The target is a STAS domain-containing protein from Rhodobacterales.

Target sequence: MPDIHFHALGPGRARSGEDPLIPFLIGARHAPVTISARDVPRLDAHRLQVLLVAQRQWAADGAEFRLTDLSPGFRDGLERLGLDGDHFDGEVQA

Starting nanobody, numbered sequentially along the chain: DVQLQASGGGSVQAGGSLRLSCVASQNIDSFDVMGWYRQVPGSQRERVALILLGVTIYAGSVEGRFTISRDNAKNSIYLQMNNLKPEDSAVYYCRATDDLSYWGQGTQVTVSS

Here is the predicted structure of the unmutated complex.
Amino acid sequence: MPDIHFHALGPGRARSGEDPLIPFLIGARHAPVTISARDVPRLDAHRLQVLLVAQRQWAADGAEFRLTDLSPGFRDGLERLGLDGDHFDGEVQA
Amino acid sequence: DVQLQASGGGSVQAGGSLRLSCVASQNIDSFDVMGWYRQVPGSQRERVALILLGVTIYAGSVEGRFTISRDNAKNSIYLQMNNLKPEDSAVYYCRATDDLSYWGQGTQVTVSS
């Protein structure tokens, strides 16, 4: 779907410079976005921070925010960091 | 060896306030997440409030009434609990997480009607 903004998370946080997720989100503001976590074997707190802020902002904008392809390791990371493993499964529906 | 000490519990009447403190044995900058959980006998611990790198997360039942905060200089987090209700009565535990989870000993909060 050419009109859907899509971003694939890299395996880990970028070691130099800006996290590429941030400019993607800025550029996609107010549009539905899909972010794939397929390549993320273990979730770190900094990337979770960005994803949580984005989820809240898209919900406030009334736009769809989807996180997909969550591995068991990603979901274990959510629970290790204090969230339910299905936190992102319940996207905004209306 | 990470140690967390929770304090500030006590007995209050409904509508009252308490402030819980949790002091860590090491610099709290090293933790990804700190937060508060609570447990009544016979139930699982439930998440109350978390702070993840500055993002705060609250259970729906406490949102608007409780505020989590941190003070790096004192190696502490706090839970300001306002407008307390009898259902807030529980043992409150603090938790810190890096690659591992660490739990404090609990502090009892009792809210009487």

All structures and binding effects here are computed, not measured.

The first candidate swaps L to I at positions 52 and 53, in CDR2. What this does to predicted binding is strengthen it. Binder I52 keeps target L48 and trades polar Q49 for hydrophobic L83, plausibly a better partner. Binder I53 still lies against the helix at target A45, H46 and Q49, while the backbone hydrogen bond to Q49 passes to binder G54. Both swaps are kept.

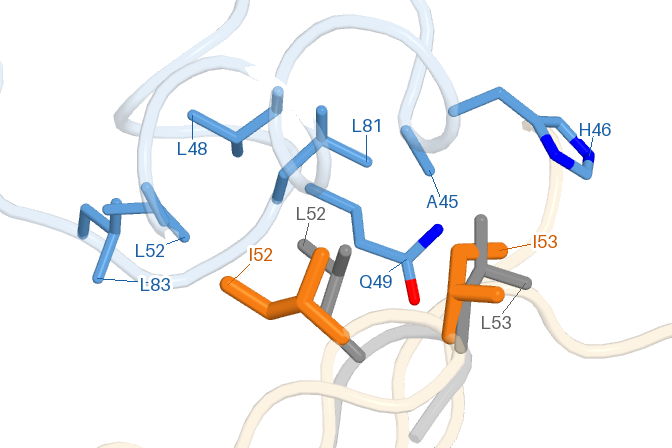
L to I at positions 52 and 53 near target A45, H46, L48, Q49 and L83, with old side chains gray, new ones orange and target residues blue. These views use one predicted model apiece and draw its polar contacts as dashes; the text goes by what most predictions agree on, which may be fewer bonds.

Next come V to G at position 55 (CDR2) and D to F at position 99 (CDR3). Predicted call: far worse. No reliable pose emerges. Glycine gives up the side chain touching target Q49 and L52, and phenylalanine cannot form the salt bridge to target R42. Either loss could matter.

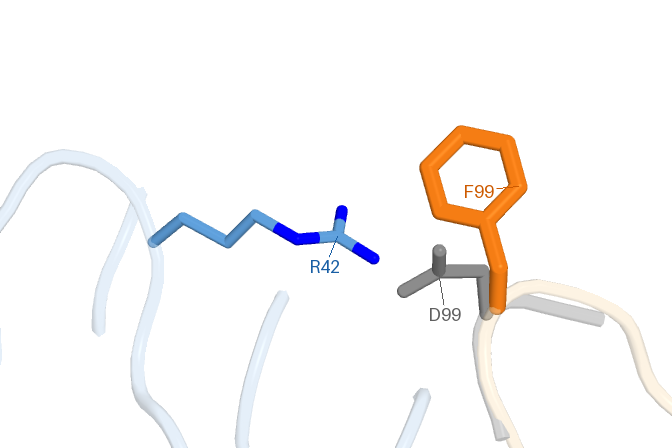
D to F at position 99, overlaid on the earlier pose beside target R42.

With D to V at position 32 (CDR1) and T to D at position 97, the binder's modelled hold is far weaker. Binder D32 rested on target A45, and T97 grazed target R80. Aspartate beside arginine sounds favorable, but the variant has no dependable pose, leaving the cause unclear.

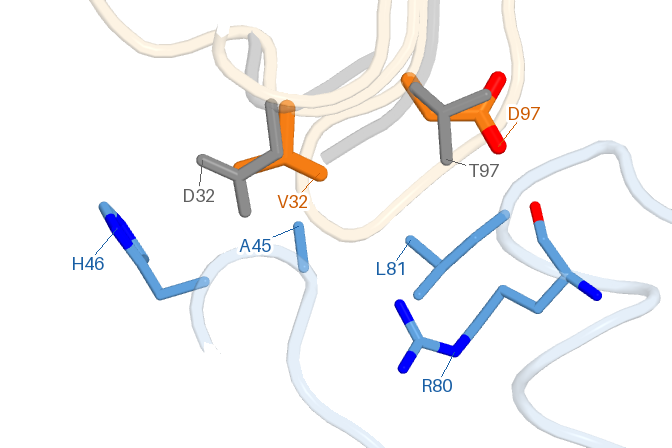
D to V at position 32 and T to D at position 97, overlaid on the earlier pose near target A45 and R80.

Swapping D to N at position 32 and D to P at position 99 weakens predicted binding. Binder N32 still meets target A45, but proline loses the R42 salt bridge, and binder R95 loses its hydrogen bond to target R80. New contacts from binder D98 to target R80 and L81 apparently fail to compensate.

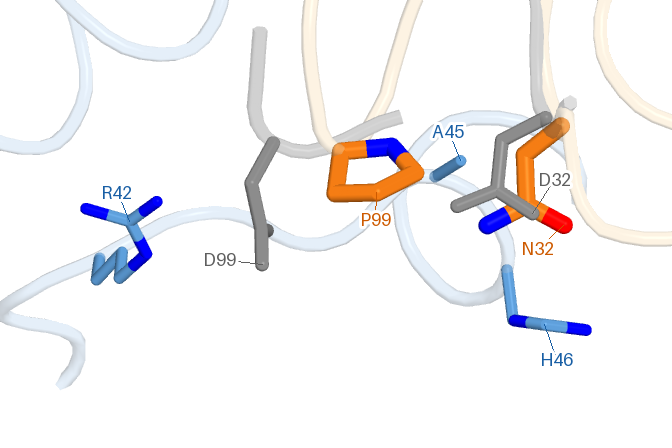
D to N at position 32 and D to P at position 99, with target R42, A45 and H46.

L to V at position 50 and T to N at position 56, both in CDR2, get a computed call of far worse. Binder L50 covered target G82, and the T56 backbone bonded to target R56. Valine may be too short, but without a trustworthy pose that is a guess.

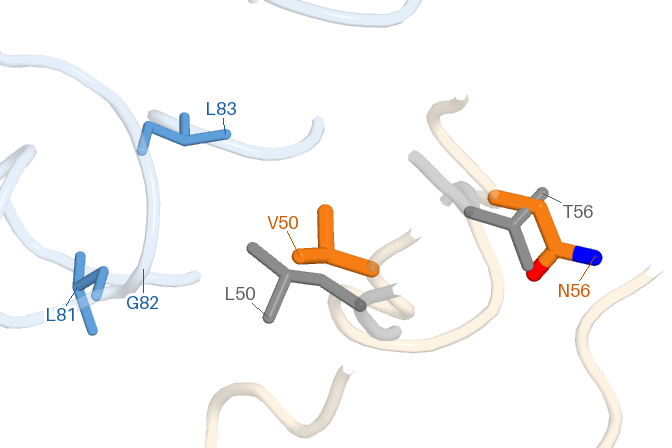
L to V at position 50 and T to N at position 56, with target L81, G82 and L83.

In the candidate with I to E at position 53 and G to Y at position 54, the predicted hold is weaker. Binder E53 hydrogen-bonds to target H46 and Q49 but leaves A45, and Y54 keeps glycine's backbone bond. Binder I52 also loses target L83, so the new polar contacts may not repay the lost hydrophobic ones.

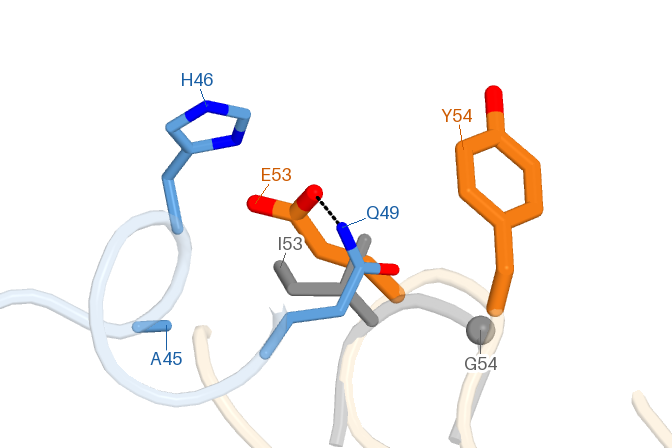
I to E at position 53 and G to Y at position 54, with target A45, H46 and Q49.

What I to M at position 57 (CDR2) and D to N at position 99 do to modelled binding is weaken it. Binder M57 touches target L52 and L83 as isoleucine did. Neutral N99 only brushes target R42, making the lost salt bridge the likelier cause.

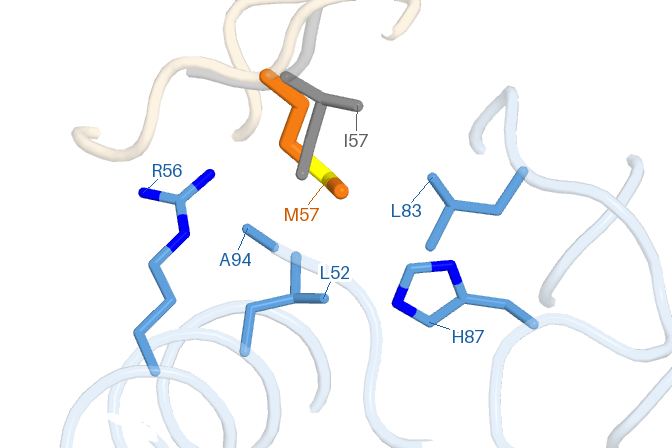
I to M at position 57, with target L52, R56 and L83.

For G to R at position 54 and T to G at position 97, the predicted call is little difference. Binder R54 retains the backbone bond to target Q49, while G97 has no stable contact. CDR3 loses the R42 salt bridge but finds target R80 through binder D99 and L100, perhaps an even trade. The first candidate remains the best design so far.

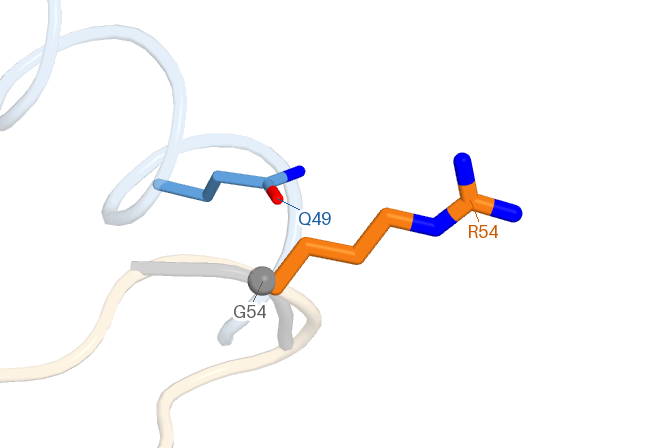
G to R at position 54, beside target Q49.

With T to R at position 56 and I to V at position 57, the computed hold is stronger. The binder's new R56 keeps the backbone bond to the target's R56, and the smaller V57 stays on target L83 while easing off target L52. These contacts do not explain the gain. Both swaps carry forward.

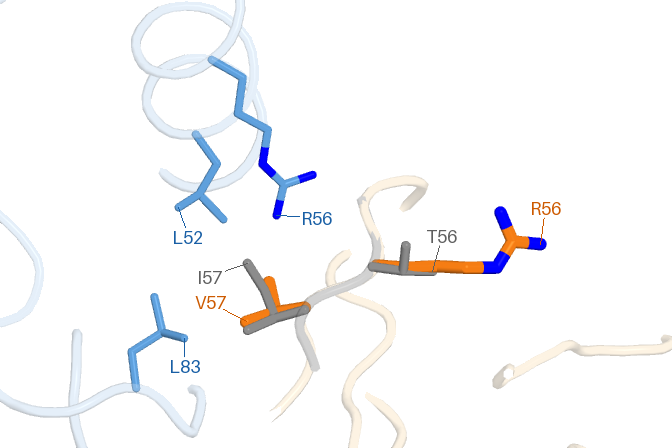
T to R at position 56 and I to V at position 57, with target L52, R56 and L83.

Pairing G to R at position 54 with T to I at position 97 strengthens predicted binding. Where threonine grazed target R80, binder I97 nestles against both R80 and L81. In the binder's framework, Y37 gains a hydrogen bond to target G82 and R47 reaches target L83, though R95 loses its bond to target R80. Binder R54 shows only the existing backbone bond and brought no gain alongside G97, so isoleucine's larger nonpolar surface is the likelier contributor. This becomes the best design so far.

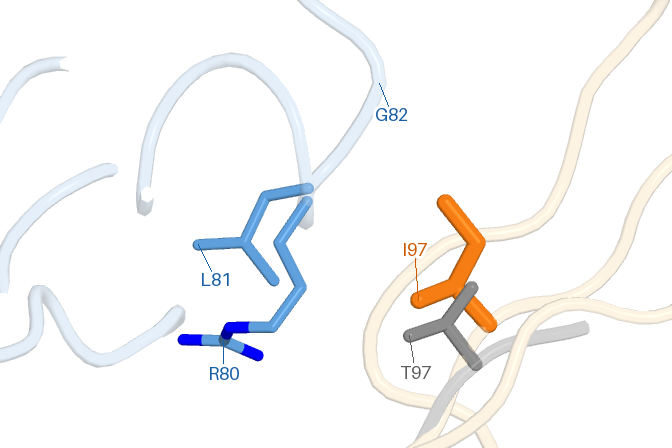
T to I at position 97, with target R80, L81 and G82.

Next are V to I at position 33 (CDR1) and I to L at position 53. Modelled call: far worse. Binder I33 adds target A45 to its L81 contact, and L53 keeps isoleucine's partners. However, the binder's R47 bond to G82, I97 contact with R80 and D99 bridge to R42 disappear, suggesting that added bulk shifts its seating.

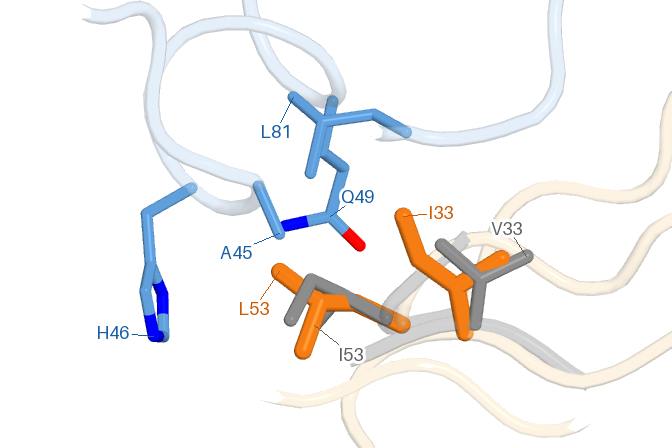
V to I at position 33 and I to L at position 53, with target A45, H46, Q49 and L81.

In the candidate with I to L at positions 52 and 53, the predicted hold is weaker. Binder L52 turns from target L83 back to Q49, L53 keeps the same neighbors, and I97 loses target R80. This reverses the first candidate and again favors the isoleucine pair, probably for its shape.

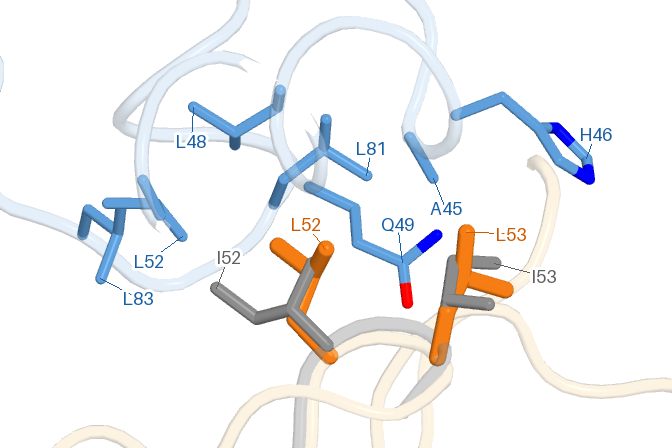
I to L at positions 52 and 53, with target A45, H46, L48, Q49 and L83.

What I to E at position 52 and R to K at position 95 (CDR3) do to computed binding is weaken it sharply. No convincing pose is found. Binder R95 only skimmed target R80 and G82, so a charge placed against target L48 and L83 is the more likely problem.

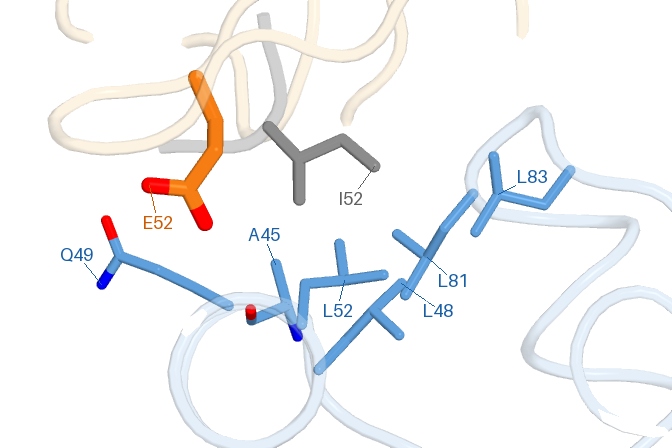
I to E at position 52, overlaid on the earlier pose near target L48 and L83.

V to Y at position 33 and I to S at position 53 draw a predicted call of far worse. The pose is uncertain. Tyrosine may crowd target L81, where valine fitted, while serine offers little to cover target A45, H46 and Q49.

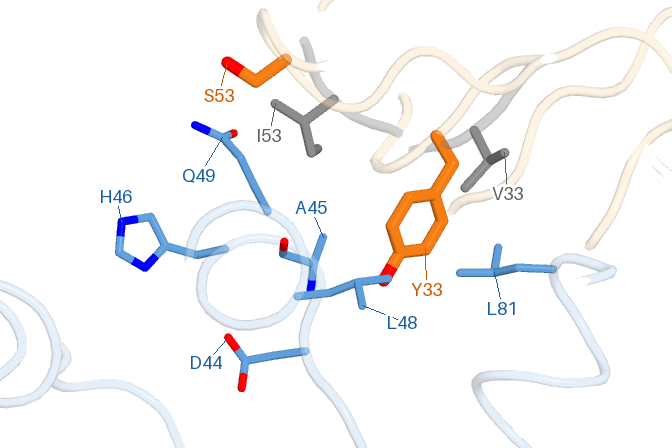
V to Y at position 33 and I to S at position 53, with target A45, H46, Q49 and L81.

With I to E at position 53 and I to R at position 97, the modelled hold is far weaker. Binder E53 keeps isoleucine's partners and adds hydrogen bonds to target H46 and Q49. Binder R97 bonds to the target R80 backbone but leaves L81, and the framework contacts of Y37 with G82 and R47 with L83 vanish. Shielding new charges from water may cost more than these bonds return.

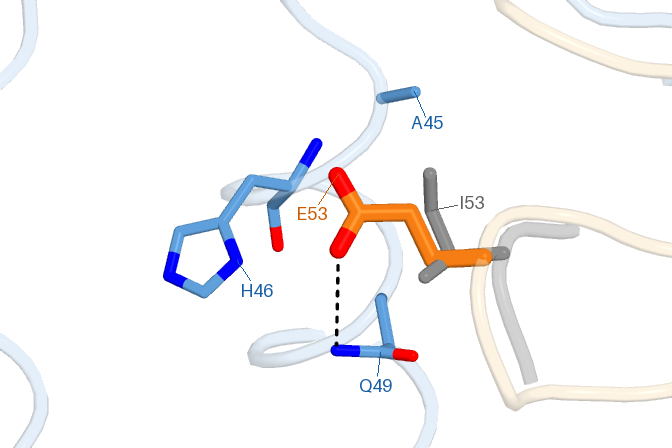
I to E at position 53, with target A45, H46 and Q49.

Swapping D to E at position 32 and I to M at position 52 greatly weakens predicted binding. Binder E32 adds a hydrogen bond to target A45, contact with L81 and a salt bridge to R80. Binder M52 trades target L83 for Q49 and L52, and binder I53 stops resting on the helix, which may outweigh those gains.

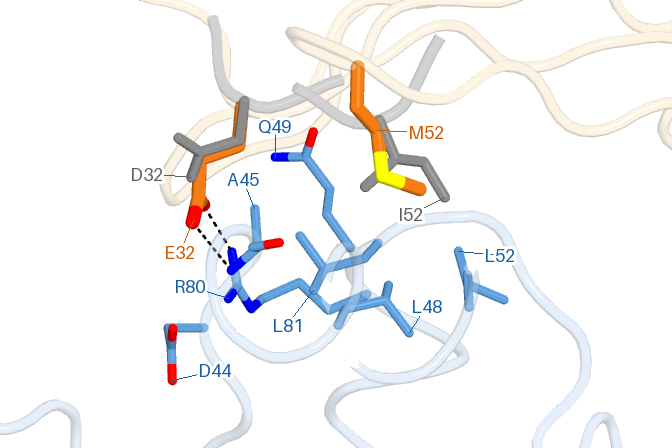
D to E at position 32 and I to M at position 52, with target A45, L48, Q49, L52 and R80.

For I to L at position 52 and V to I at position 57, the computed call is far worse. Binder I57 meets target L52 and L83 more fully than valine, but binder L52 leaves L83 for Q49. Binder I53 again loses its side-chain contacts, suggesting that these CDR2 residues fit as a unit.

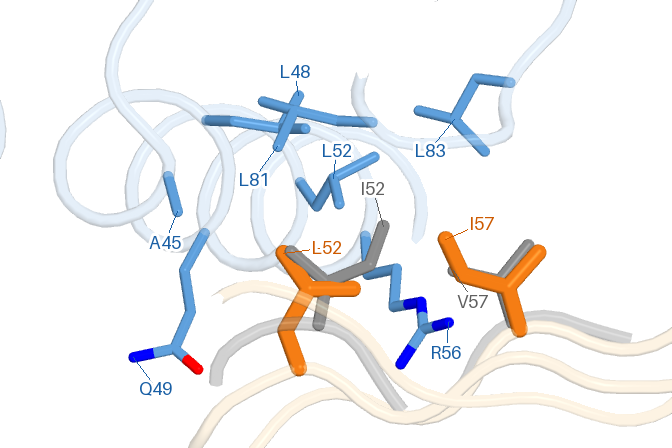
I to L at position 52 and V to I at position 57, with target L48, Q49, L52 and L83.

The best design overall carries I52, I53, R54, R56, V57 and I97. It has a confidently modelled interface and is predicted to bind far better than the start.

Its sequence: DVQLQASGGGSVQAGGSLRLSCVASQNIDSFDVMGWYRQVPGSQRERVALIIIRVRVYAGSVEGRFTISRDNAKNSIYLQMNNLKPEDSAVYYCRAIDDLSYWGQGTQVTVSS

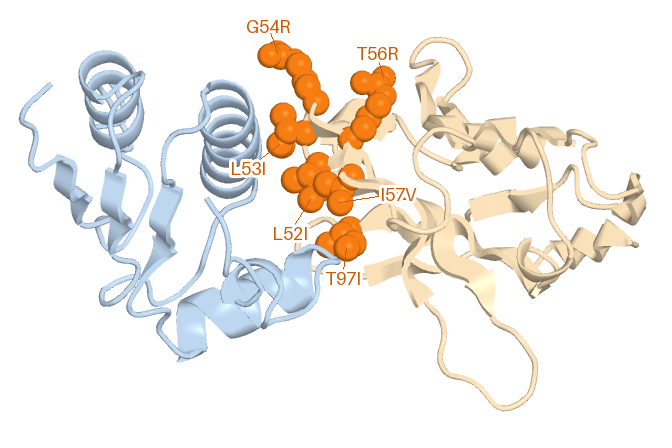
The final complex, with the target pale blue, the binder pale orange and side chains that differ from the start as orange spheres.

Against this target, the predictions favor closely fitted nonpolar side chains: binder I52 on target L48 and L83, I53 on A45, H46 and Q49, and I97 on R80 and L81. Binder V33, L50 and V55 complete that surface. They also favor an acid at binder position 99 facing target R42. Framework Y37 and R47 bond to the target G82 backbone, with R47 also pairing with target D84. Binder positions 54 and 56 bond through their backbones and accept arginine, with a compact valine at 57.

Because swaps came in pairs, single-position preferences remain inferences. The predictions disfavor candidates with charge at binder positions 52 or 53, or at 97, leucine or methionine at 52, more bulk at 33, or a replacement for D32 or D99. Extra hydrogen bonds and salt bridges bring no predicted gain in the candidates that lose nonpolar contact to form them.